User: The target is an RNA polymerase sigma-70 factor (ECF subfamily) from Actinomycetes.

Target sequence: MDREGEFRRIYDAHRDAVHAYFTARTGDRWQAADLMQETFLRAWRRFPQLTGLSADGQRAWLFTVARNLSIDEHRQTRTRAAAVRPEPPDVAEPASTSVIAAERVAVVAEAIKRLPEQQRVTLTLAAAGGLTSAEIATALGVPAGTVRYRLSLARRTLAAALTIYDDLEQP

Starting minibinder: MKTELEEEREELFEEIEALKKALAYIEKSPGFDRELYRFIRGWLIFVKHEYEEVVEEEEREAQ

Predicted structure:
Amino acid sequence: MDREGEFRRIYDAHRDAVHAYFTARTGDRWQAADLMQETFLRAWRRFPQLTGLSADGQRAWLFTVARNLSIDEHRQTRTRAAAVRPEPPDVAEPASTSVIAAERVAVVAEAIKRLPEQQRVTLTLAAAGGLTSAEIATALGVPAGTVRYRLSLARRTLAAALTIYDDLEQP
Amino acid sequence: MKTELEEEREELFEEIEALKKALAYIEKSPGFDRELYRFIRGWLIFVKHEYEEVVEEEEREAQ
């Protein structure tokens, strides 16, 4: 009974952090609980990948799964949320501006998606979890300087992507 | 001659500006991507906090 008992330990060790992550992203405690359950269901399916990791490695792996699940859920929720969301800010600018902006947004999203895993996990904790760099360092089991370094690499990727589009836009 | 803290502060400032541009593009984009907006805004808030910590550390080292 090694698998079931060990998985329960992983669940108990990390469930609060995963739930807090989803609560921050959705603003809905019940939806967060559903997404947390799916995260750990996926972890069970890939359990051999978890058993050799430290608690910090398990947490990083779980947040990678959680982030990917949030992306999938938001694609479905975006369809429904577009129908439910209150009136967005009135946009006076015409479609030509919007097409260029849409292209830049796609570049930003893709740059984030293509980040190396360690950078992406660190960034996800920074942006969505409401943690300081010291708290992120503790959660990941690395020095705080490593957290800052990974985030600096991620910001260079974003800045490079946006600099390309600055050449195409008015000051 | 720049210190490590001074270099970090300048890099964080440039990241803040890049993230502000990303938010502006998201606001102008059709089909406002709320999830991406919140993610970039959360990142911006984090970097502003880091910027403030570096400034405070520079002030302590100056005195």
């Amino acid at each position: 009974m090694d698998r079931e008992g060990e998985f329960r330990r992983i669940y108990d060790a990390h469930r609060d952090a995963v739930h807090a992550y989803f609560t921050a992203r959705t603003g809905d405690r019940w939806q967060a609980a559903d997404l947390m359950q799916e995260t750990f269901l996926r972890a069970w399916r890939r359990f051999p990948q978890l058993t050799g990791l430290s608690a910090d490695g398990q947490r990083a792996w779980l947040f990678t799964v959680a982030r990917n699940l949030s992306i999938d859920e938001h694609r479905q929720t975006r369809t429904r949320a577009a129908a439910v969301r209150p009136e967005p800010p009135d946009v006076a600018e015409p479609a030509s501006t919007s097409v260029i902006a849409a292209e830049r947004v796609a570049v930003v999203a893709e740059a984030i998606k293509r980040l190396p895993e360690q950078q992406r996990v660190t960034l996800t904790l920074a942006a969505a979890g409401g943690l300081t760099s010291a708290e992120i360092a503790t959660a990941l089991g690395v020095p705080a300087g490593t957290v800052r370094y990974r985030l600096s690499l991620a910001r260079r990727t974003l800045a490079a992507a946006l600099t390309i589009y600055d050449d195409l836009e008015q000051p | 001659m720049k210190t490590e803290l001074e270099e970090e502060r300048e890099e964080l400032f440039e990241e803040i500006e890049a993230l502000k541009k990303a938010l502006a593009y998201i606001e102008k984009s059709p089909g406002f991507d709320r999830e991406l907006y919140r993610f970039i805004r959360g990142w911006l808030i984090f970097v502003k906090h880091e910027y403030e910590e570096v400034v405070e550390e520079e002030e302590r080292e100056a005195q």

All structures and binding outcomes here come from computation, not experiment.

In the binder's second helix, F46 packs against target A126, T132, S133, I136 and L151. What does F46V do?

Model: Predicted binding is much weaker, and no reliable placement of the binder emerges. Valine is hydrophobic but short, so it probably leaves empty much of the space the ring fills. The starting design remains the parent sequence.

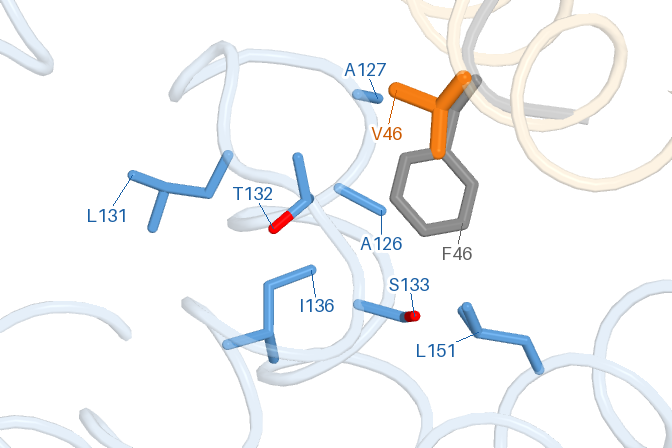
F46V on the parent's pose near target A126, I136 and L151, with the old side chain gray, the new one orange and target residues blue. Each close-up shows one of several predicted models, with close polar atoms joined by dashes; some don't hold up in repeat predictions, and the text doesn't count them.

User: On the same helix, binder F39 lies against target I112, L123, T124 and A127. How does F39Q fare?

Model: The calculation strongly disfavors it and leaves the binding mode uncertain. This patch is mostly nonpolar, and glutamine likely brings an amide with few hydrogen-bond partners while giving up the ring's broad surface.

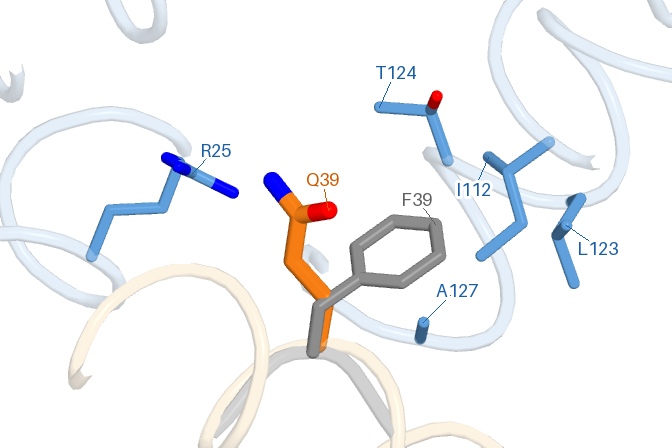
F39Q on the parent's pose, with target I112, L123, T124 and A127.

User: Binder G42 only grazes target A126 and A127. What about G42W?

Model: It is predicted to destabilize the complex greatly, with no dependable arrangement of the chains. Glycine may let the helix lie close to the target, leaving no room for an indole. Sparse contact need not mean spare space.

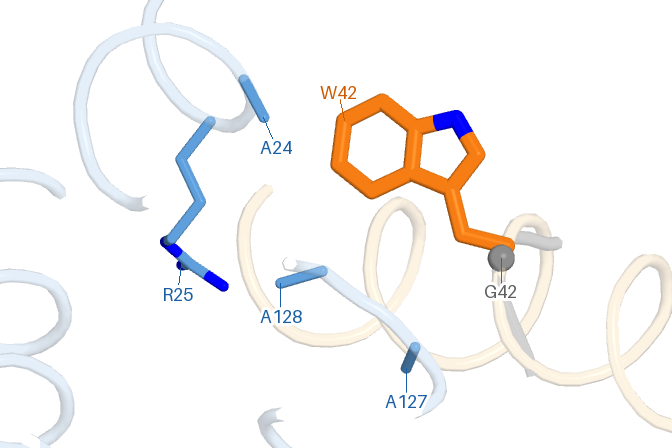
G42W on the parent's pose, near target A24, R25, A127 and A128.

User: What if F39S replaces the binder ring that rests on target I112, L123, T124 and A127?

Model: The modelled interaction gets far weaker, and the binder's position is unresolved. Serine is small and polar, so it presumably cannot cover this hydrophobic patch.

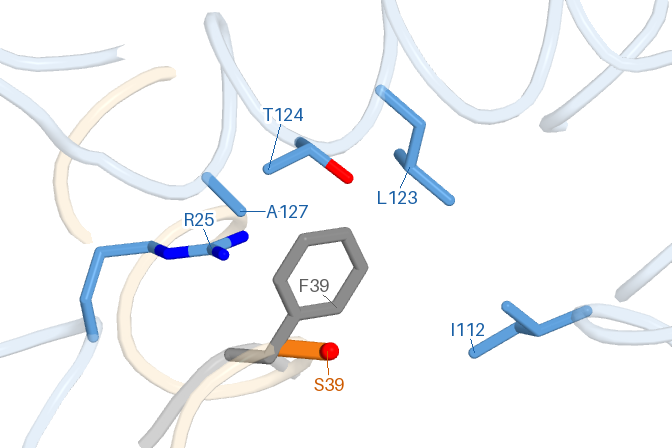
F39S beside target I112, L123, T124 and A127.

User: And F39M, facing that same patch?

Model: It is computed to be highly unfavorable, again without a trustworthy pose. Hydrophobicity alone seems insufficient: a flexible methionine probably cannot stand in for a flat, rigid ring.

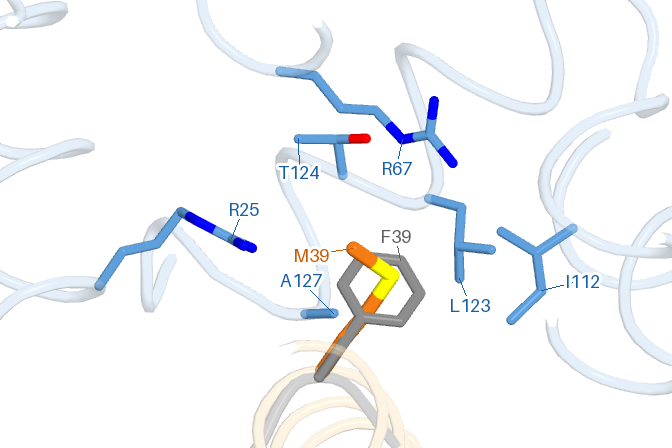
F39M on the parent's pose, with target I112, L123, T124 and A127.

User: Binder F46 sits among target A126, T132, S133, I136 and L151. What happens with F46Y?

Model: Predicted binding is weaker. Y46 keeps A126 and L151 and hydrogen-bonds to S133, but loses packing on T132 and I136. The binder shifts, bringing its L19 onto target L162 and its Y25 onto target Y165, while its E11 loses a salt bridge to target R156. Keeping the ring likely explains the milder penalty than with valine, though the hydroxyl seems to alter its seating.

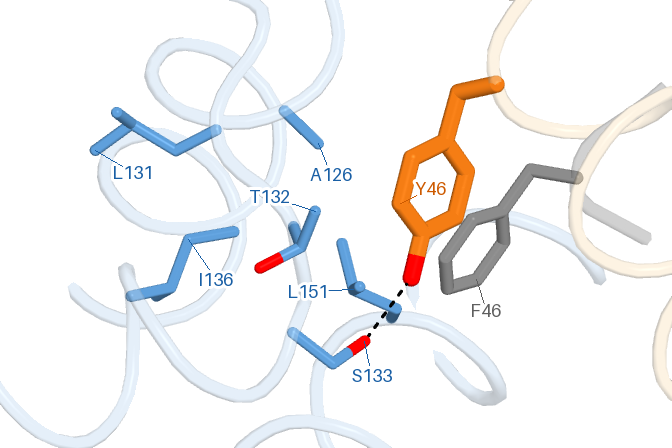
F46Y among target A126, T132, S133, I136 and L151.

User: Binder I40 packs against target V108. How is I40K judged?

Model: It is heavily disfavored by the calculation, which cannot settle where the binder sits. Lysine probably pays a steep price for shedding water beside a nonpolar valine.

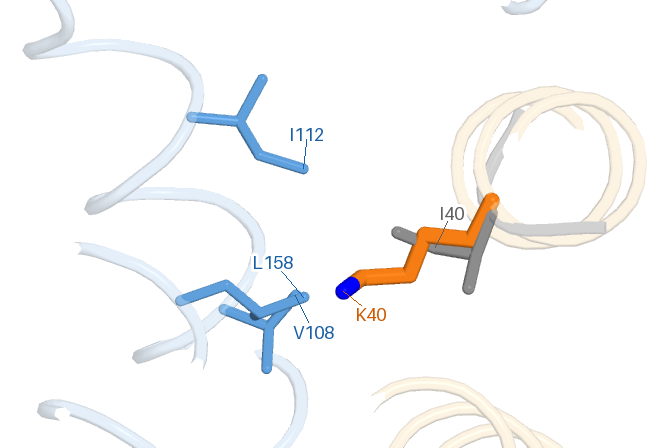
I40K on the parent's pose, near target V108, I112 and L158.

User: In the binder's first helix, K21 forms a salt bridge with target D166. What does K21I do?

Model: The modelled interaction gets weaker, and the docking becomes uncertain. Isoleucine cannot pair with aspartate, so the lost charge attraction is a plausible cause.

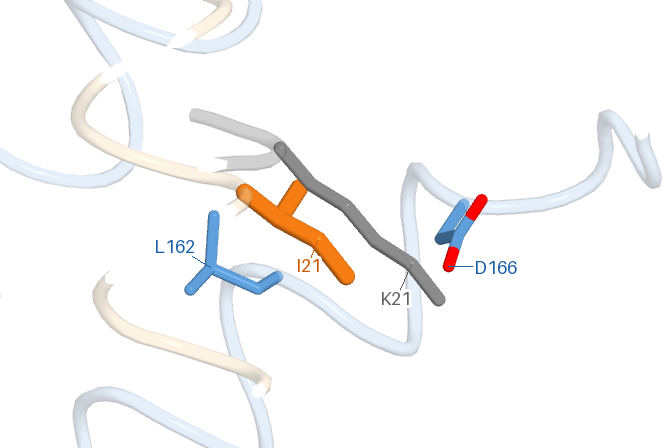
K21I with target L162 and D166.

User: Would F46L suit the site where the binder's ring meets target A126, T132, S133, I136 and L151?

Model: It is predicted to destabilize the complex severely, and no convincing pose is found. Together with valine and tyrosine, leucine suggests that this site needs an aromatic shape, preferably without a polar tip. The parent sequence is still the starting design.

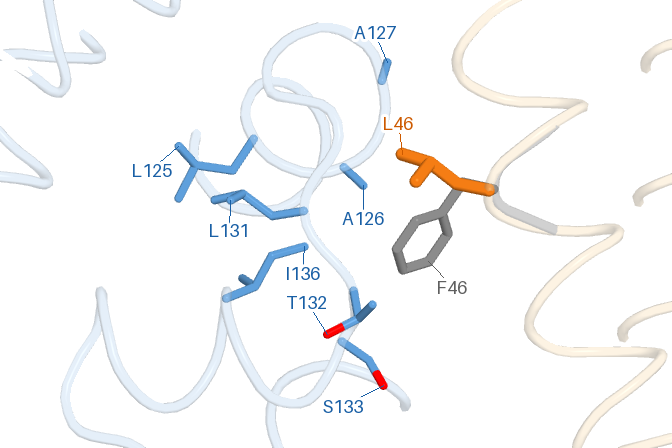
F46L on the parent's pose, near target A126, T132, S133 and I136.

User: Binder K28, at the end of the first helix, makes a backbone hydrogen bond to target S98. What about K28R?

Model: Predicted binding is much stronger. R28 only brushes target Q170, but the pose moves: binder Y25 gains packing on target V105, and binder S29 leaves target A101. Arginine keeps the positive charge and offers more hydrogen-bond donors, yet these contacts do not explain so large a gain. K28R is carried into the parent sequence.

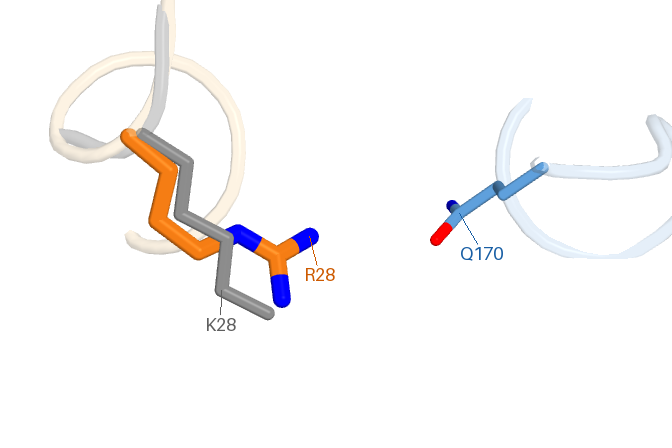
K28R near target Q170, with the old binder laid onto the new pose.

User: Binder E15 packs against target R155 and forms a salt bridge with it. How does E15S fare?

Model: The calculation favors it. S15 still packs on R155, with a hydrogen bond replacing the salt bridge. As the pose shifts, binder A18, L19 and W43 pick up target A159, L158 and I112 respectively, while binder Y25 leaves target V105. A smaller side chain may let the helices settle into better packing. The parent sequence now carries E15S+K28R.

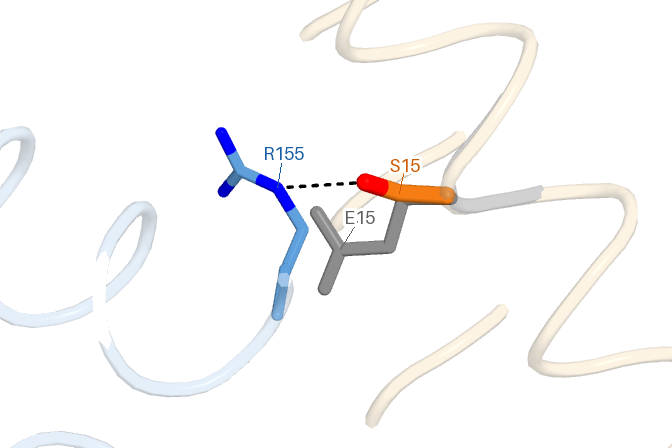
E15S beside target R155, with the old binder laid onto the new pose.

User: Binder S15 now hydrogen-bonds to target R155 and packs against it. What does S15T do?

Model: It is computed to be unfavorable. T15 keeps both interactions, but binder W43 loses target I112 and binder V47 loses target R155. The extra methyl may be enough to disturb a close fit, with the cost appearing on the other helix.

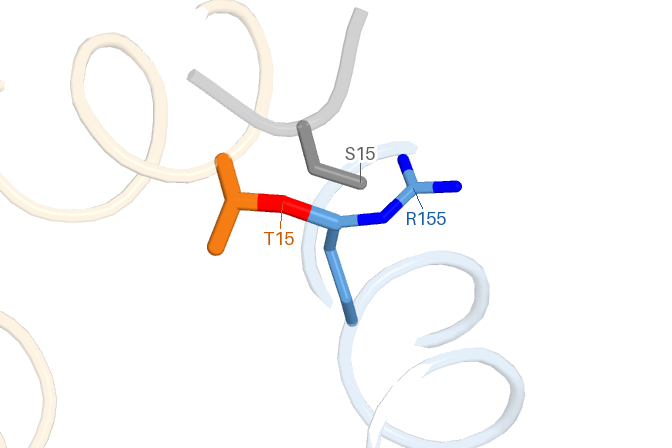
S15T beside target R155.

User: Binder A18 rests on target A159. And A18S?

Model: Predicted binding is essentially unchanged. S18 packs on A159 too, so the position appears to tolerate a small polar group. The parent sequence keeps alanine.

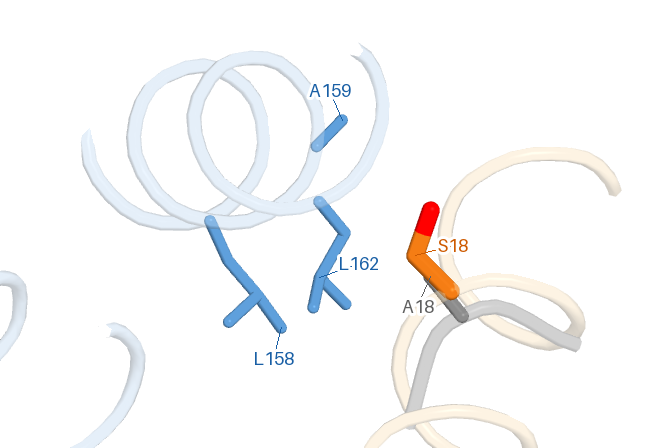
A18S with target L158, A159 and L162.

User: In the current parent sequence, F39 contacts target I112, L123 and A127. What happens with F39I?

Model: The modelled interaction gets much weaker. I39 retains only a glancing contact with A127, and binder W43 loses target I112. Binder L36 gains target V108 and A109, and binder E11 hydrogen-bonds to target S152, without making up the loss. Like the glutamine, serine and methionine results, this suggests a need for the ring's shape and reach.

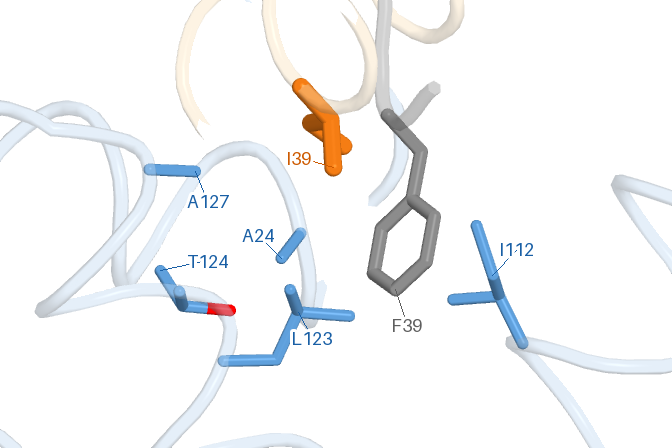
F39I near target I112, L123, T124 and A127.

User: Binder Y25 packs against target A101, R104 and L162. How is Y25M judged?

Model: It is strongly disfavored by the calculation. M25 keeps R104 and L162 and trades A101 for V105 and V108. Binder L36 gains target A109, but binder A18 and V47 lose target A159 and R155 respectively. The ring may hold the helix in a position that supports packing farther away.

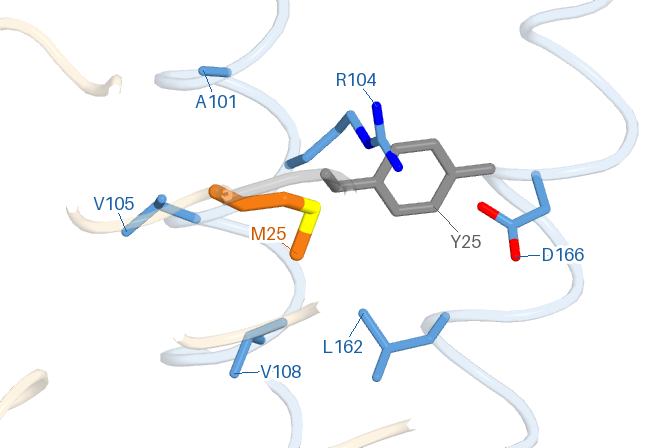
Y25M among target A101, R104, V105, V108 and L162.

User: What if S15W replaces the binder serine that packs on and hydrogen-bonds to target R155?

Model: It is predicted to destabilize the complex. W15 spreads across target R155, L158, A159 and L162, but the hydrogen bond is gone. The pose shifts and binder Y25 gains target V105 and Y165, while binder A18, L19 and W43 lose the packing that came with serine. Tryptophan probably props the surfaces apart, consistent with serine outperforming the larger glutamate and threonine.

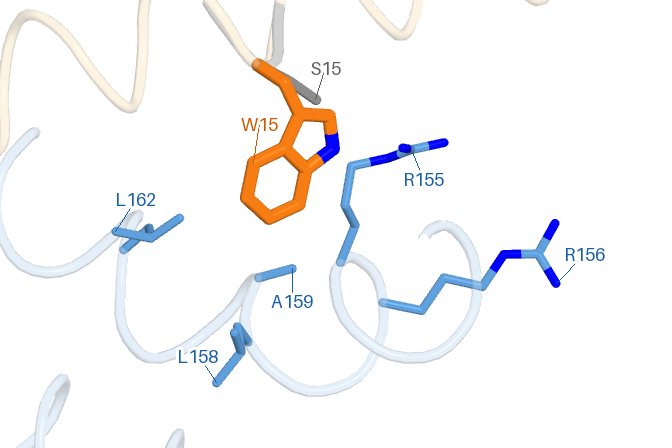
S15W near target R155, L158, A159 and L162, with the old binder laid onto the new pose.

User: In the binder's loop, S29 is again touching target A101 in this parent sequence. What about S29L?

Model: Predicted binding is weaker, although L29 keeps A101 and also reaches target A102 and V105. The contacts do not account for this; serine may simply suit the loop's shape better.

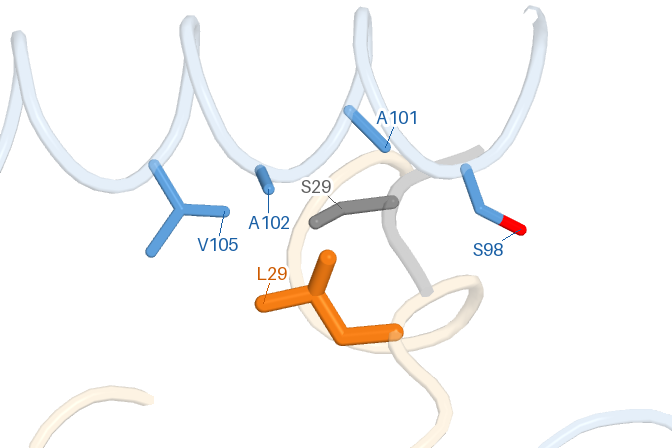
S29L with target S98, A101, A102 and V105.

User: How does Y25L fare in place of the binder ring on target A101, R104 and L162?

Model: It is computed to be unfavorable. L25 packs on R104 and V105, giving up A101 and L162. In the shifted pose, binder E11 hydrogen-bonds to target S152, binder E14 forms a salt bridge with target R155, and binder K21 meets target L162. However, binder A18, W43 and V47 lose target A159, I112 and R155 respectively. As with methionine, removing the ring seems to unsettle distant packing.

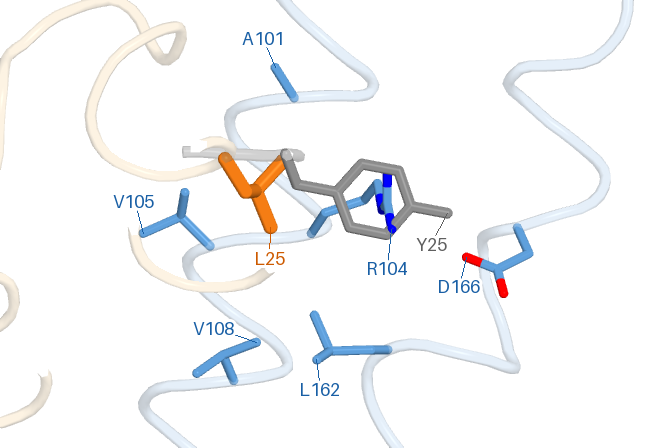
Y25L among target A101, R104, V105 and L162.

User: Binder A22 makes only light contact with target V108 and L162. What does A22Q do?

Model: The modelled interaction gets far weaker. Q22 packs on V108, but binder A18 comes away from target A159. A longer, polar side chain likely crowds this nonpolar spot, so the parent sequence keeps alanine.

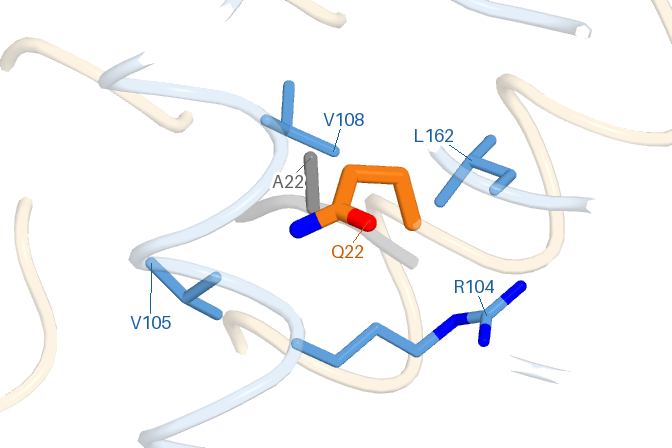
A22Q near target R104, V105, V108 and L162.

User: Which candidate is best overall, and what does this target want from a binder?

Model: The best carries E15S+K28R. Its predicted binding is much stronger than the starting design's, and its modelled interface is confident.

Final sequence: MKTELEEEREELFESIEALKKALAYIERSPGFDRELYRFIRGWLIFVKHEYEEVVEEEEREAQ

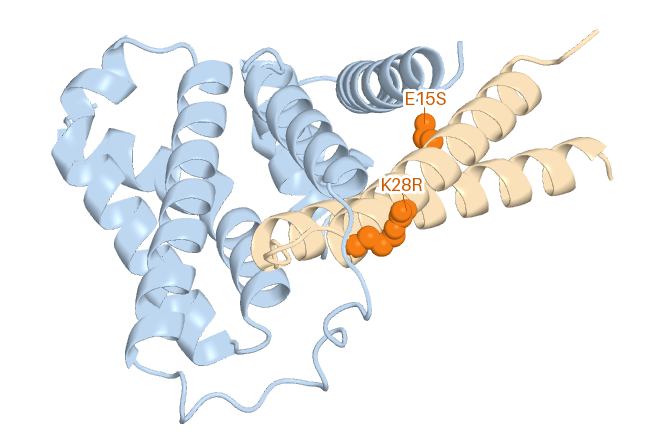
The whole final complex, with the target pale blue, the binder pale orange and side chains that differ from the start as orange spheres.

The predictions favor a hydrophobic core on the binder's second helix: F39 against target I112, L123 and A127, F46 against target A126, T132, S133, I136 and L151, and a nonpolar I40 against target V108. Binder W43 also packs broadly, on target I112, L123, A154, R155 and L158, though no mutation tests it.

On the binder's first helix, they favor Y25 across target A101, R104 and L162, a positive K21 opposite target D166, and arginine at 28 for reasons the contacts leave unclear. Small residues are preferred where the chains appear to run close: binder S15 at target R155, alanine or serine at 18, A22, S29 in the loop and G42 on the second helix.

The calculations argue against replacing the binder's rings at 25, 39 and 46 with nonaromatic side chains, adding a hydroxyl at 46, putting a charge at 40, removing the charge at 21, or adding bulk at 15, 22, 29 or 42. Extra contacts at a mutated position do not ensure stronger predicted binding, especially when packing is lost elsewhere.